Student: The target is an SRPBCC family protein from Actinomycetota.

Target sequence: MTRVDIAADLNSEDETGFVWTFLDEAADPSLIRPRQLVVAGSGSTSAVCEVIDLEERSAGTVVHLRVLPGTIEQYRRLLSRVGA

Starting binder: SLKEIAKTISIIINILLDIVAILRIKYGEKDEDLVDEATSTLVEVIINQHDKNYKGAIEKIYEILEVIKEILSRN

The two are predicted to dock like this:
Amino acid sequence: MTRVDIAADLNSEDETGFVWTFLDEAADPSLIRPRQLVVAGSGSTSAVCEVIDLEERSAGTVVHLRVLPGTIEQYRRLLSRVGA
Amino acid sequence: SLKEIAKTISIIINILLDIVAILRIKYGEKDEDLVDEATSTLVEVIINQHDKNYKGAIEKIYEILEVIKEILSRN
Repeated sequence: MTRVDIAADLNSEDETGFVWTFLDEAADPSLIRPRQLVVAGSGSTSAVCEVIDLEERSAGTVVHLRVLPGTIEQYRRLLSRVGA
Repeated sequence: SLKEIAKTISIIINILLDIVAILRIKYGEKDEDLVDEATSTLVEVIINQHDKNYKGAIEKIYEILEVIKEILSRN
């Protein structure tokens, strides 16, 4: 299953200790908001993450993600967006 | 026993996952901040249970119930 909300390298943490990626890696950037749950990753390596914050940098908007325990199926109903 | 407590917390988590999903559908735009708080608090229950901090998980369960009550009282 390769359907992710935002592409990220789940092994790539920055100085905050969170996984990071750029907002432009999102399929729909409007779904990427703090405290929301998203599926992040690439290919067959994906996980549910909590969006921690979005940080404006000169290179672009950085998204920080906290990788959550468990399976995507566990969180499936929380991954649906109301009004999106 | 600790095994029974852990099992009970897992059952509660699954129920809360469904409840928060419903609240997101109904109130996710109207009370976005509260629904987001409920989601984040549920994440803390899950993380505490995963870390076998059952006291912490129970404390967060009480917190999310208060958030849910607030959402319902506004609507």

Tutor: All structures and binding effects here are predictions, so experiments might show something different.

Student: What does I22->T + R24->I, in the binder's first helix, do?

Tutor: It comes out about level in the prediction, so the starting design remains the template, the best so far on which each mutant is built. I24 gives up arginine's hydrogen bond to target Q36 but lies against target L78 and R81, while T22 only grazes target R77. A new salt bridge from binder D36 to target R81 may offset the loss.

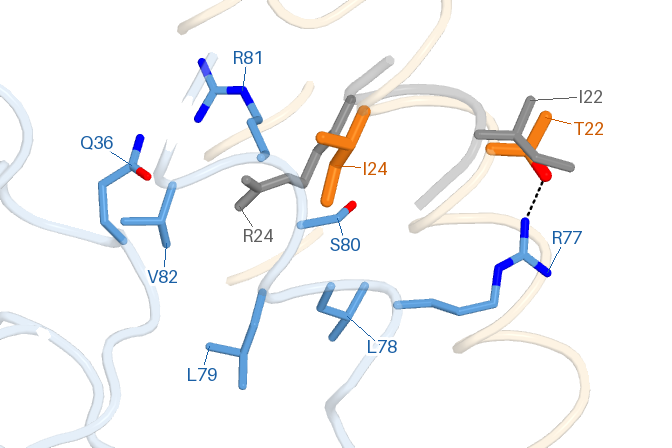
I22->T + R24->I near target Q36, R77, L78 and R81, with old side chains gray, new ones orange and target residues blue. Only one of the repeated predictions is pictured each time, with dashes for its possible hydrogen bonds; the text counts only contacts that most of the models share.

Student: And R24->K + T39->L, one in each helix?

Tutor: The prediction puts this mutant far ahead, and it becomes the template. K24 keeps the hydrogen bond to target Q36 and meets target V82. Where T39 touches target L37, L39 reaches both L37 and L78. Leucine plausibly covers this hydrophobic patch better than small, polar threonine, though either mutation could supply the gain.

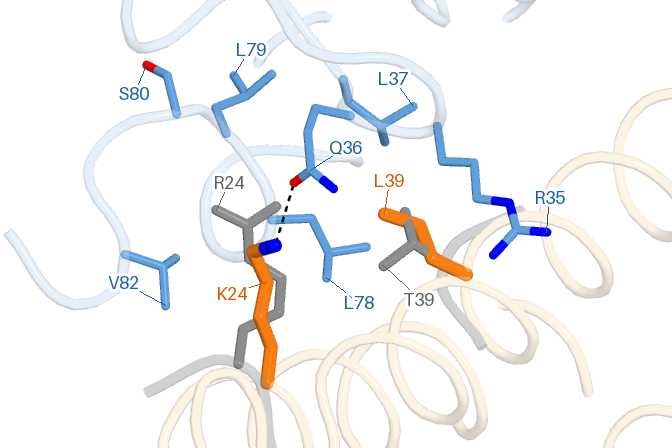
R24->K + T39->L with target Q36, L37, L78 and V82.

Student: What about E32->I + I47->Y in the second helix?

Tutor: It comes out behind. Position 32 only brushes target R33 either way, but loses its complementary charge. Y47 keeps isoleucine's contacts with target R66 and L68, adding P69 and a hydrogen bond to R66, so the contacts do not explain the setback.

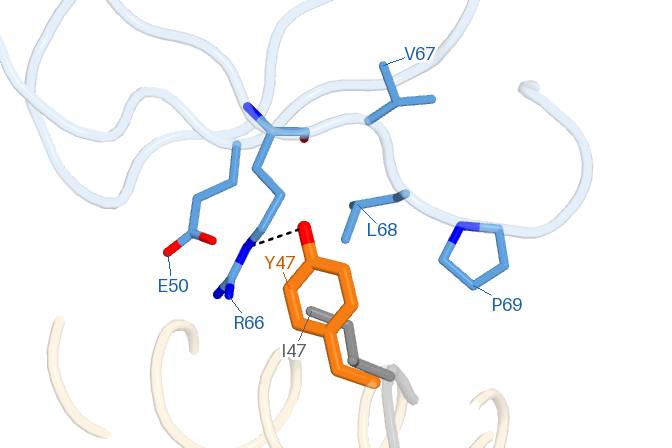
I47->Y with target R66, L68 and P69.

Student: How does V43->Y + I47->V fare?

Tutor: It falls far behind in the prediction. V43 rests against target L68, whereas Y43 turns to target R35, L37 and E50, hydrogen-bonding to the R35 backbone. The shorter V47 scarcely reaches target R66 and L68. Binder V20 and L39 also lose target L78 and L37 respectively, suggesting a disturbed hydrophobic fit.

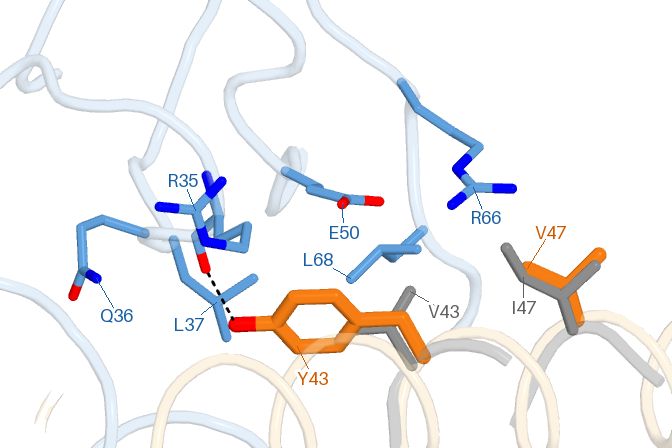
V43->Y + I47->V with target R35, L37, E50, R66 and L68.

Student: What happens with A21->E + K24->I in the first helix?

Tutor: This mutant lands far behind. A21 touches target R77 and L78, while E21 keeps only R77. I24 trades target Q36 and V82 for R81. Since the first mutant tolerates isoleucine at 24, I suspect the charged glutamate beside a hydrophobic patch, though losing lysine may also matter.

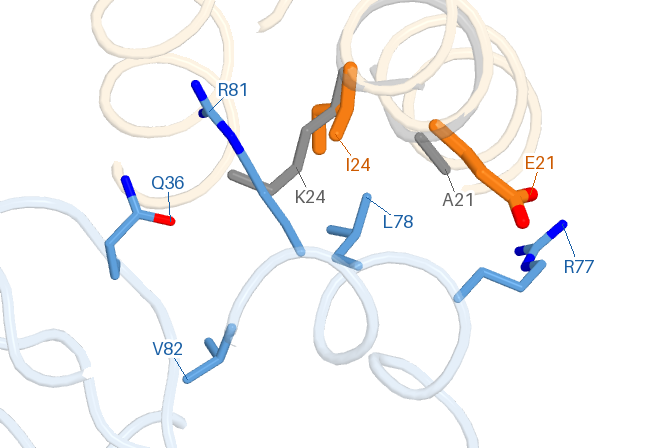
A21->E + K24->I with target Q36, R77, L78 and R81.

Student: And I13->S alone, in the same helix?

Tutor: It comes out ahead in the prediction and is carried into the template. I13 only skims target Q74, and serine makes no lasting contact. Elsewhere, binder L17 and K24 gain contact with target L78, and binder E44 regains a salt bridge to target R66. The benefit may therefore be indirect, through how the helices settle.

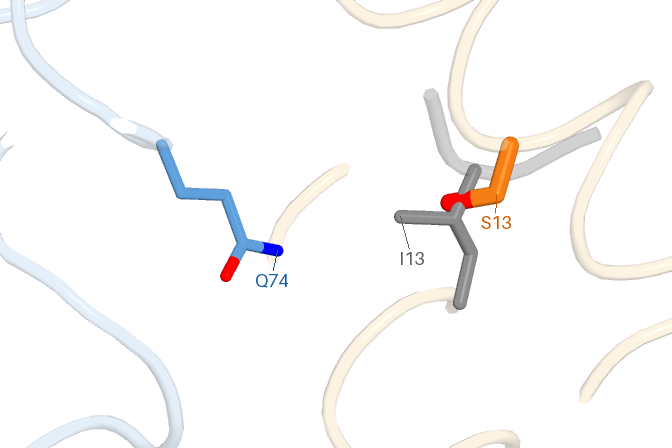
I13->S with target Q74.

Student: What does K24->W + I25->F, in the first helix, do?

Tutor: It ends up far behind the new template. W24 keeps lysine's contact with target L78 and adds Q36 and S80, while F25 loses isoleucine's faint touch on target V82 and finds no stable partner. Binder L17 and V20 both lose target L78, and binder D33 loses its salt bridge to target R35. The added bulk may displace the helices.

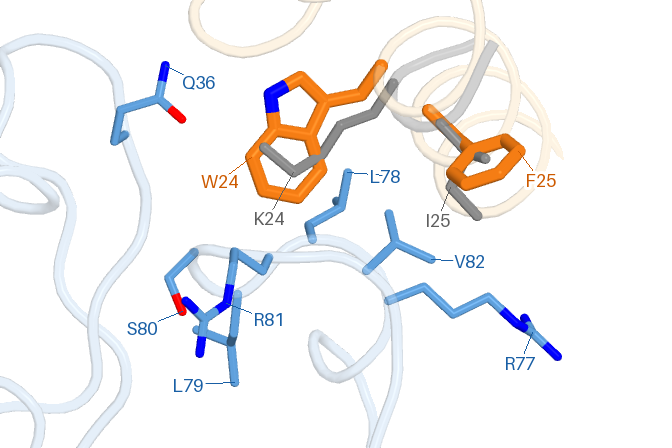
K24->W + I25->F with target Q36, L78, S80 and V82.

Student: And L17->F + E44->P, one in each helix?

Tutor: This one comes out far behind in the prediction. F17 retains target L78 and adds Y75, but P44 loses the salt bridge to target R66. Binder A21 and K24 also part from target R77 and L78 respectively. Proline lacks a backbone amide hydrogen and may distort the second helix, though its effect is not isolated.

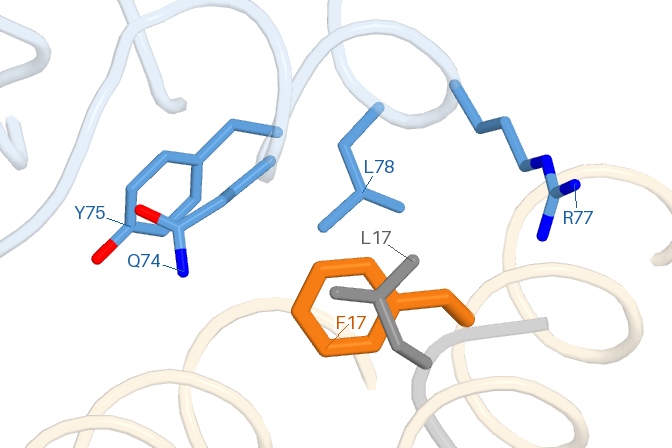
L17->F with target Q74, Y75, R77 and L78.

Student: How about A21->E + L42->D?

Tutor: The prediction leaves it far behind, with no reliable placement on the target. In the template, A21 sits against target R77, and L42, in the second helix, lightly touches target L78. Acids at these nonpolar positions could upset the interface or the binder's own fold.

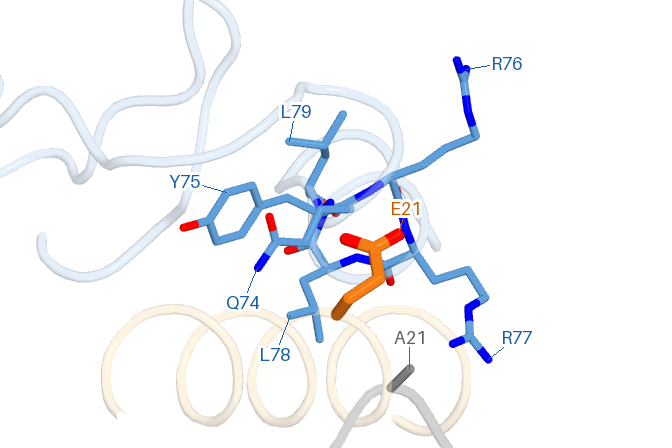
A21->E laid onto the template's pose, near target R77 and L78.

Student: And D36->E + S40->E in the second helix?

Tutor: That pair comes out far behind. E36 preserves the salt bridge to target R35 and hydrogen bond to Q36. However, replacing the small S40 puts a negative charge near target E50, where repulsion is likely. The salt bridges from binder D33 and E44 also disappear.

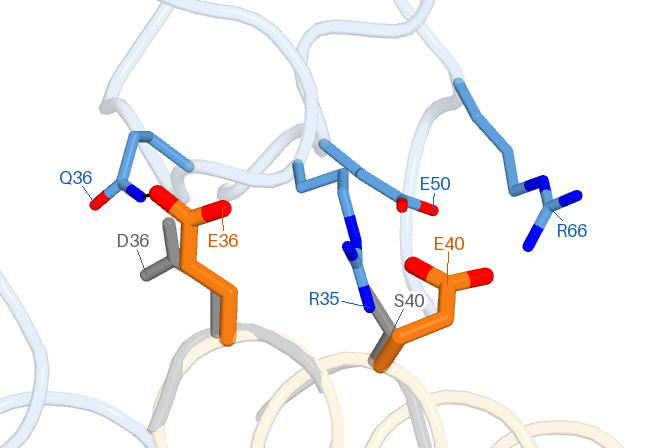
D36->E + S40->E with target R35, Q36, E50 and R66.

Student: What comes of D36->Q + I47->W?

Tutor: It trails far behind in the prediction. Binder Q36 hydrogen-bonds to target Q36 and the R35 backbone but, being neutral, cannot keep aspartate's salt bridge. W47 leaves target R66 for L68 and P69. Binder D33 and E44 lose their salt bridges too, so weaker charge pairing may contribute.

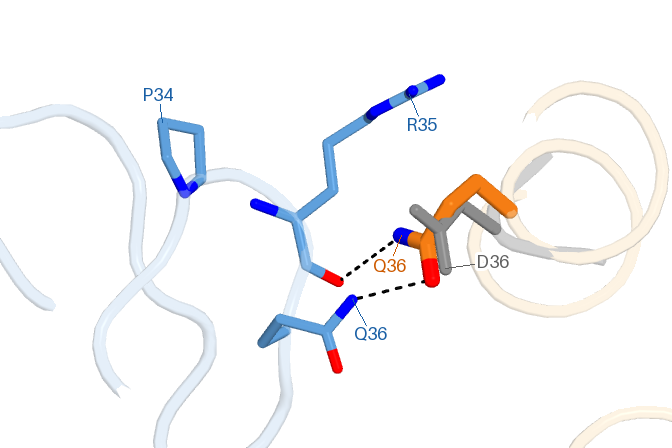
D36->Q with target P34, R35 and Q36.

Student: What about K24->F + V43->W?

Tutor: This mutant is far behind, and its position on the target is uncertain. In the template, K24 lies against target L78 and V43 against target L68. The large rings may not fit there, but there are no trustworthy new contacts to confirm that.

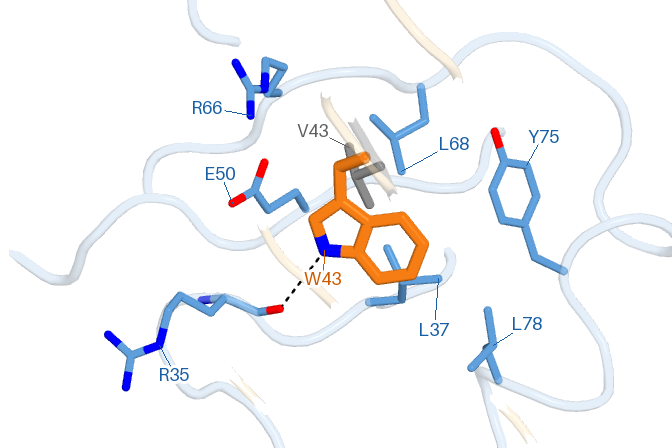
V43->W with target L37, E50, R66 and L68.

Student: And D18->E + V43->N?

Tutor: It comes out far behind. E18, in the first helix, keeps the salt bridge to target R77, and N43 still meets target L68, although binder D36 loses its salt bridge to target R35. Placing a polar amide against leucine may be costly, because it sheds water without gaining a hydrogen bond.

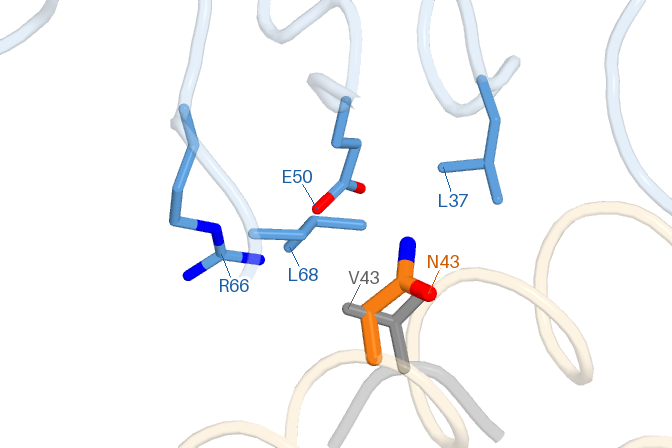
V43->N with target L37, E50, R66 and L68.

Student: How does I25->D + D33->E do?

Tutor: It moves ahead in the prediction and becomes the template. I25 hardly reaches target V82, and D25 has no persistent contact. E33, in the second helix, keeps the salt bridge to target R35, while binder D36 loses its own. Binder K24 gains a hydrogen bond to the target V82 backbone. That bond or glutamate's longer reach may help, but neither mutation can take sole credit.

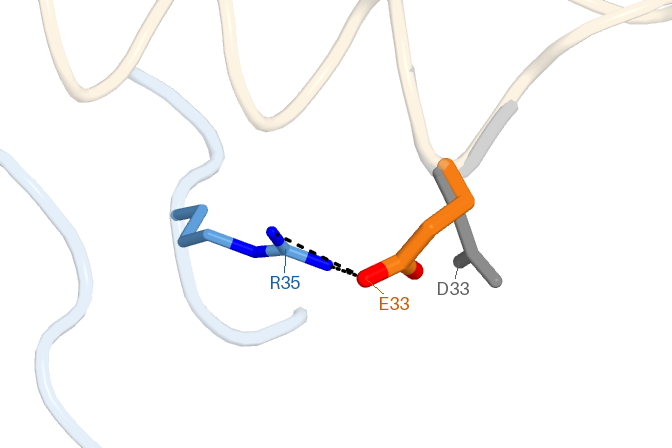
D33->E with target R35.

Student: What happens with L17->M + D36->Y?

Tutor: The prediction places it far behind. M17 keeps target L78 and adds Y75, while Y36 keeps target R35 and Q36 and adds V82. Binder K24, however, loses target L78 and its bond to the V82 backbone, perhaps crowded out by tyrosine.

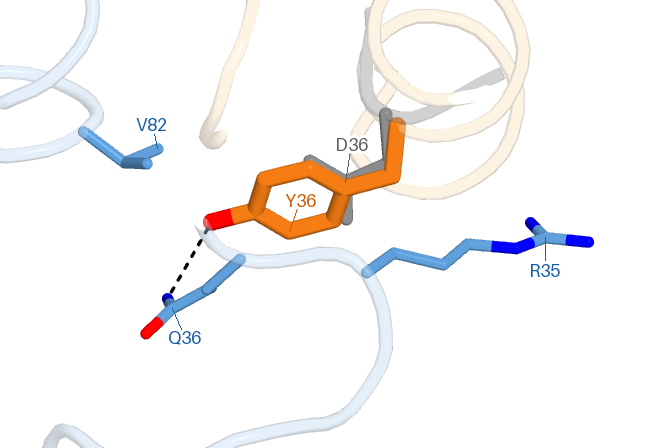
D36->Y with target R35, Q36 and V82.

Student: And K24->I + L39->Y?

Tutor: It comes out far behind, without a dependable bound arrangement. In the template, K24 touches target L78 and hydrogen-bonds to the backbone of target L79 and V82, bonds that isoleucine's side chain cannot make. L39 nestles against target L37 and L78, where tyrosine may be too large.

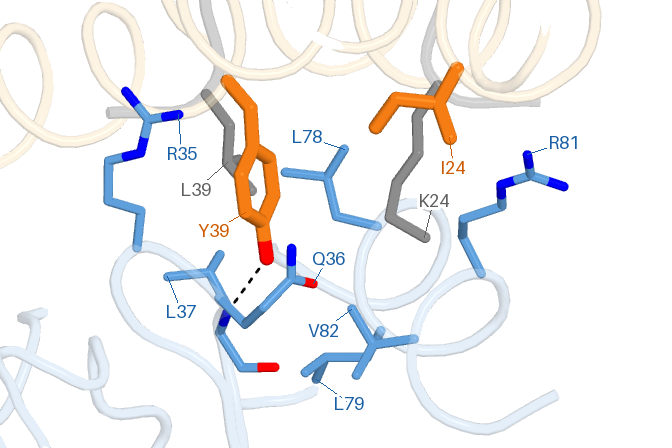
K24->I + L39->Y with target L37, L78, L79 and V82.

Student: Which design is best overall?

Tutor: The one carrying I13->S + R24->K + I25->D + D33->E + T39->L. It comes out far ahead of the start, with a confidently predicted interface.

Final binder: SLKEIAKTISIISNILLDIVAILKDKYGEKDEELVDEALSTLVEVIINQHDKNYKGAIEKIYEILEVIKEILSRN

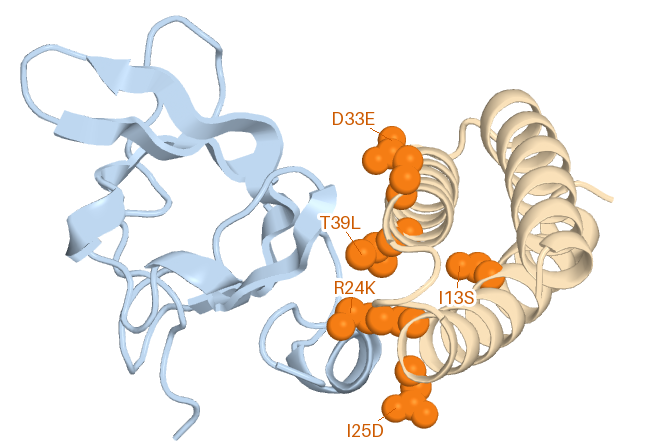
The final complex, with the target pale blue, the binder pale orange and side chains that differ from the start as orange spheres.

Student: What does this target want from a binder?

Tutor: The predictions favor modestly sized nonpolar side chains at the center. Binder L17, V20, A21 and L39 surround target L78, with L39 also covering target L37. Binder V43 and I47 meet target L68, while binder I46 and H50 lie against target P69.

Around that center, they favor acids at binder 32, 33 and 44, facing target R33, R35 and R66. Binder D36 hydrogen-bonds to target Q36, and lysine at binder 24 reaches the target's backbone. Polar residues suit binder 13 and 25, which make no lasting contact.

They disfavor mutants with aromatic rings at binder 17, 24, 36, 39, 43 or 47, acids at 21, 40 or 42, asparagine at 43, or proline at 44. Those mutations all come in pairs, so each individual warning is an inference.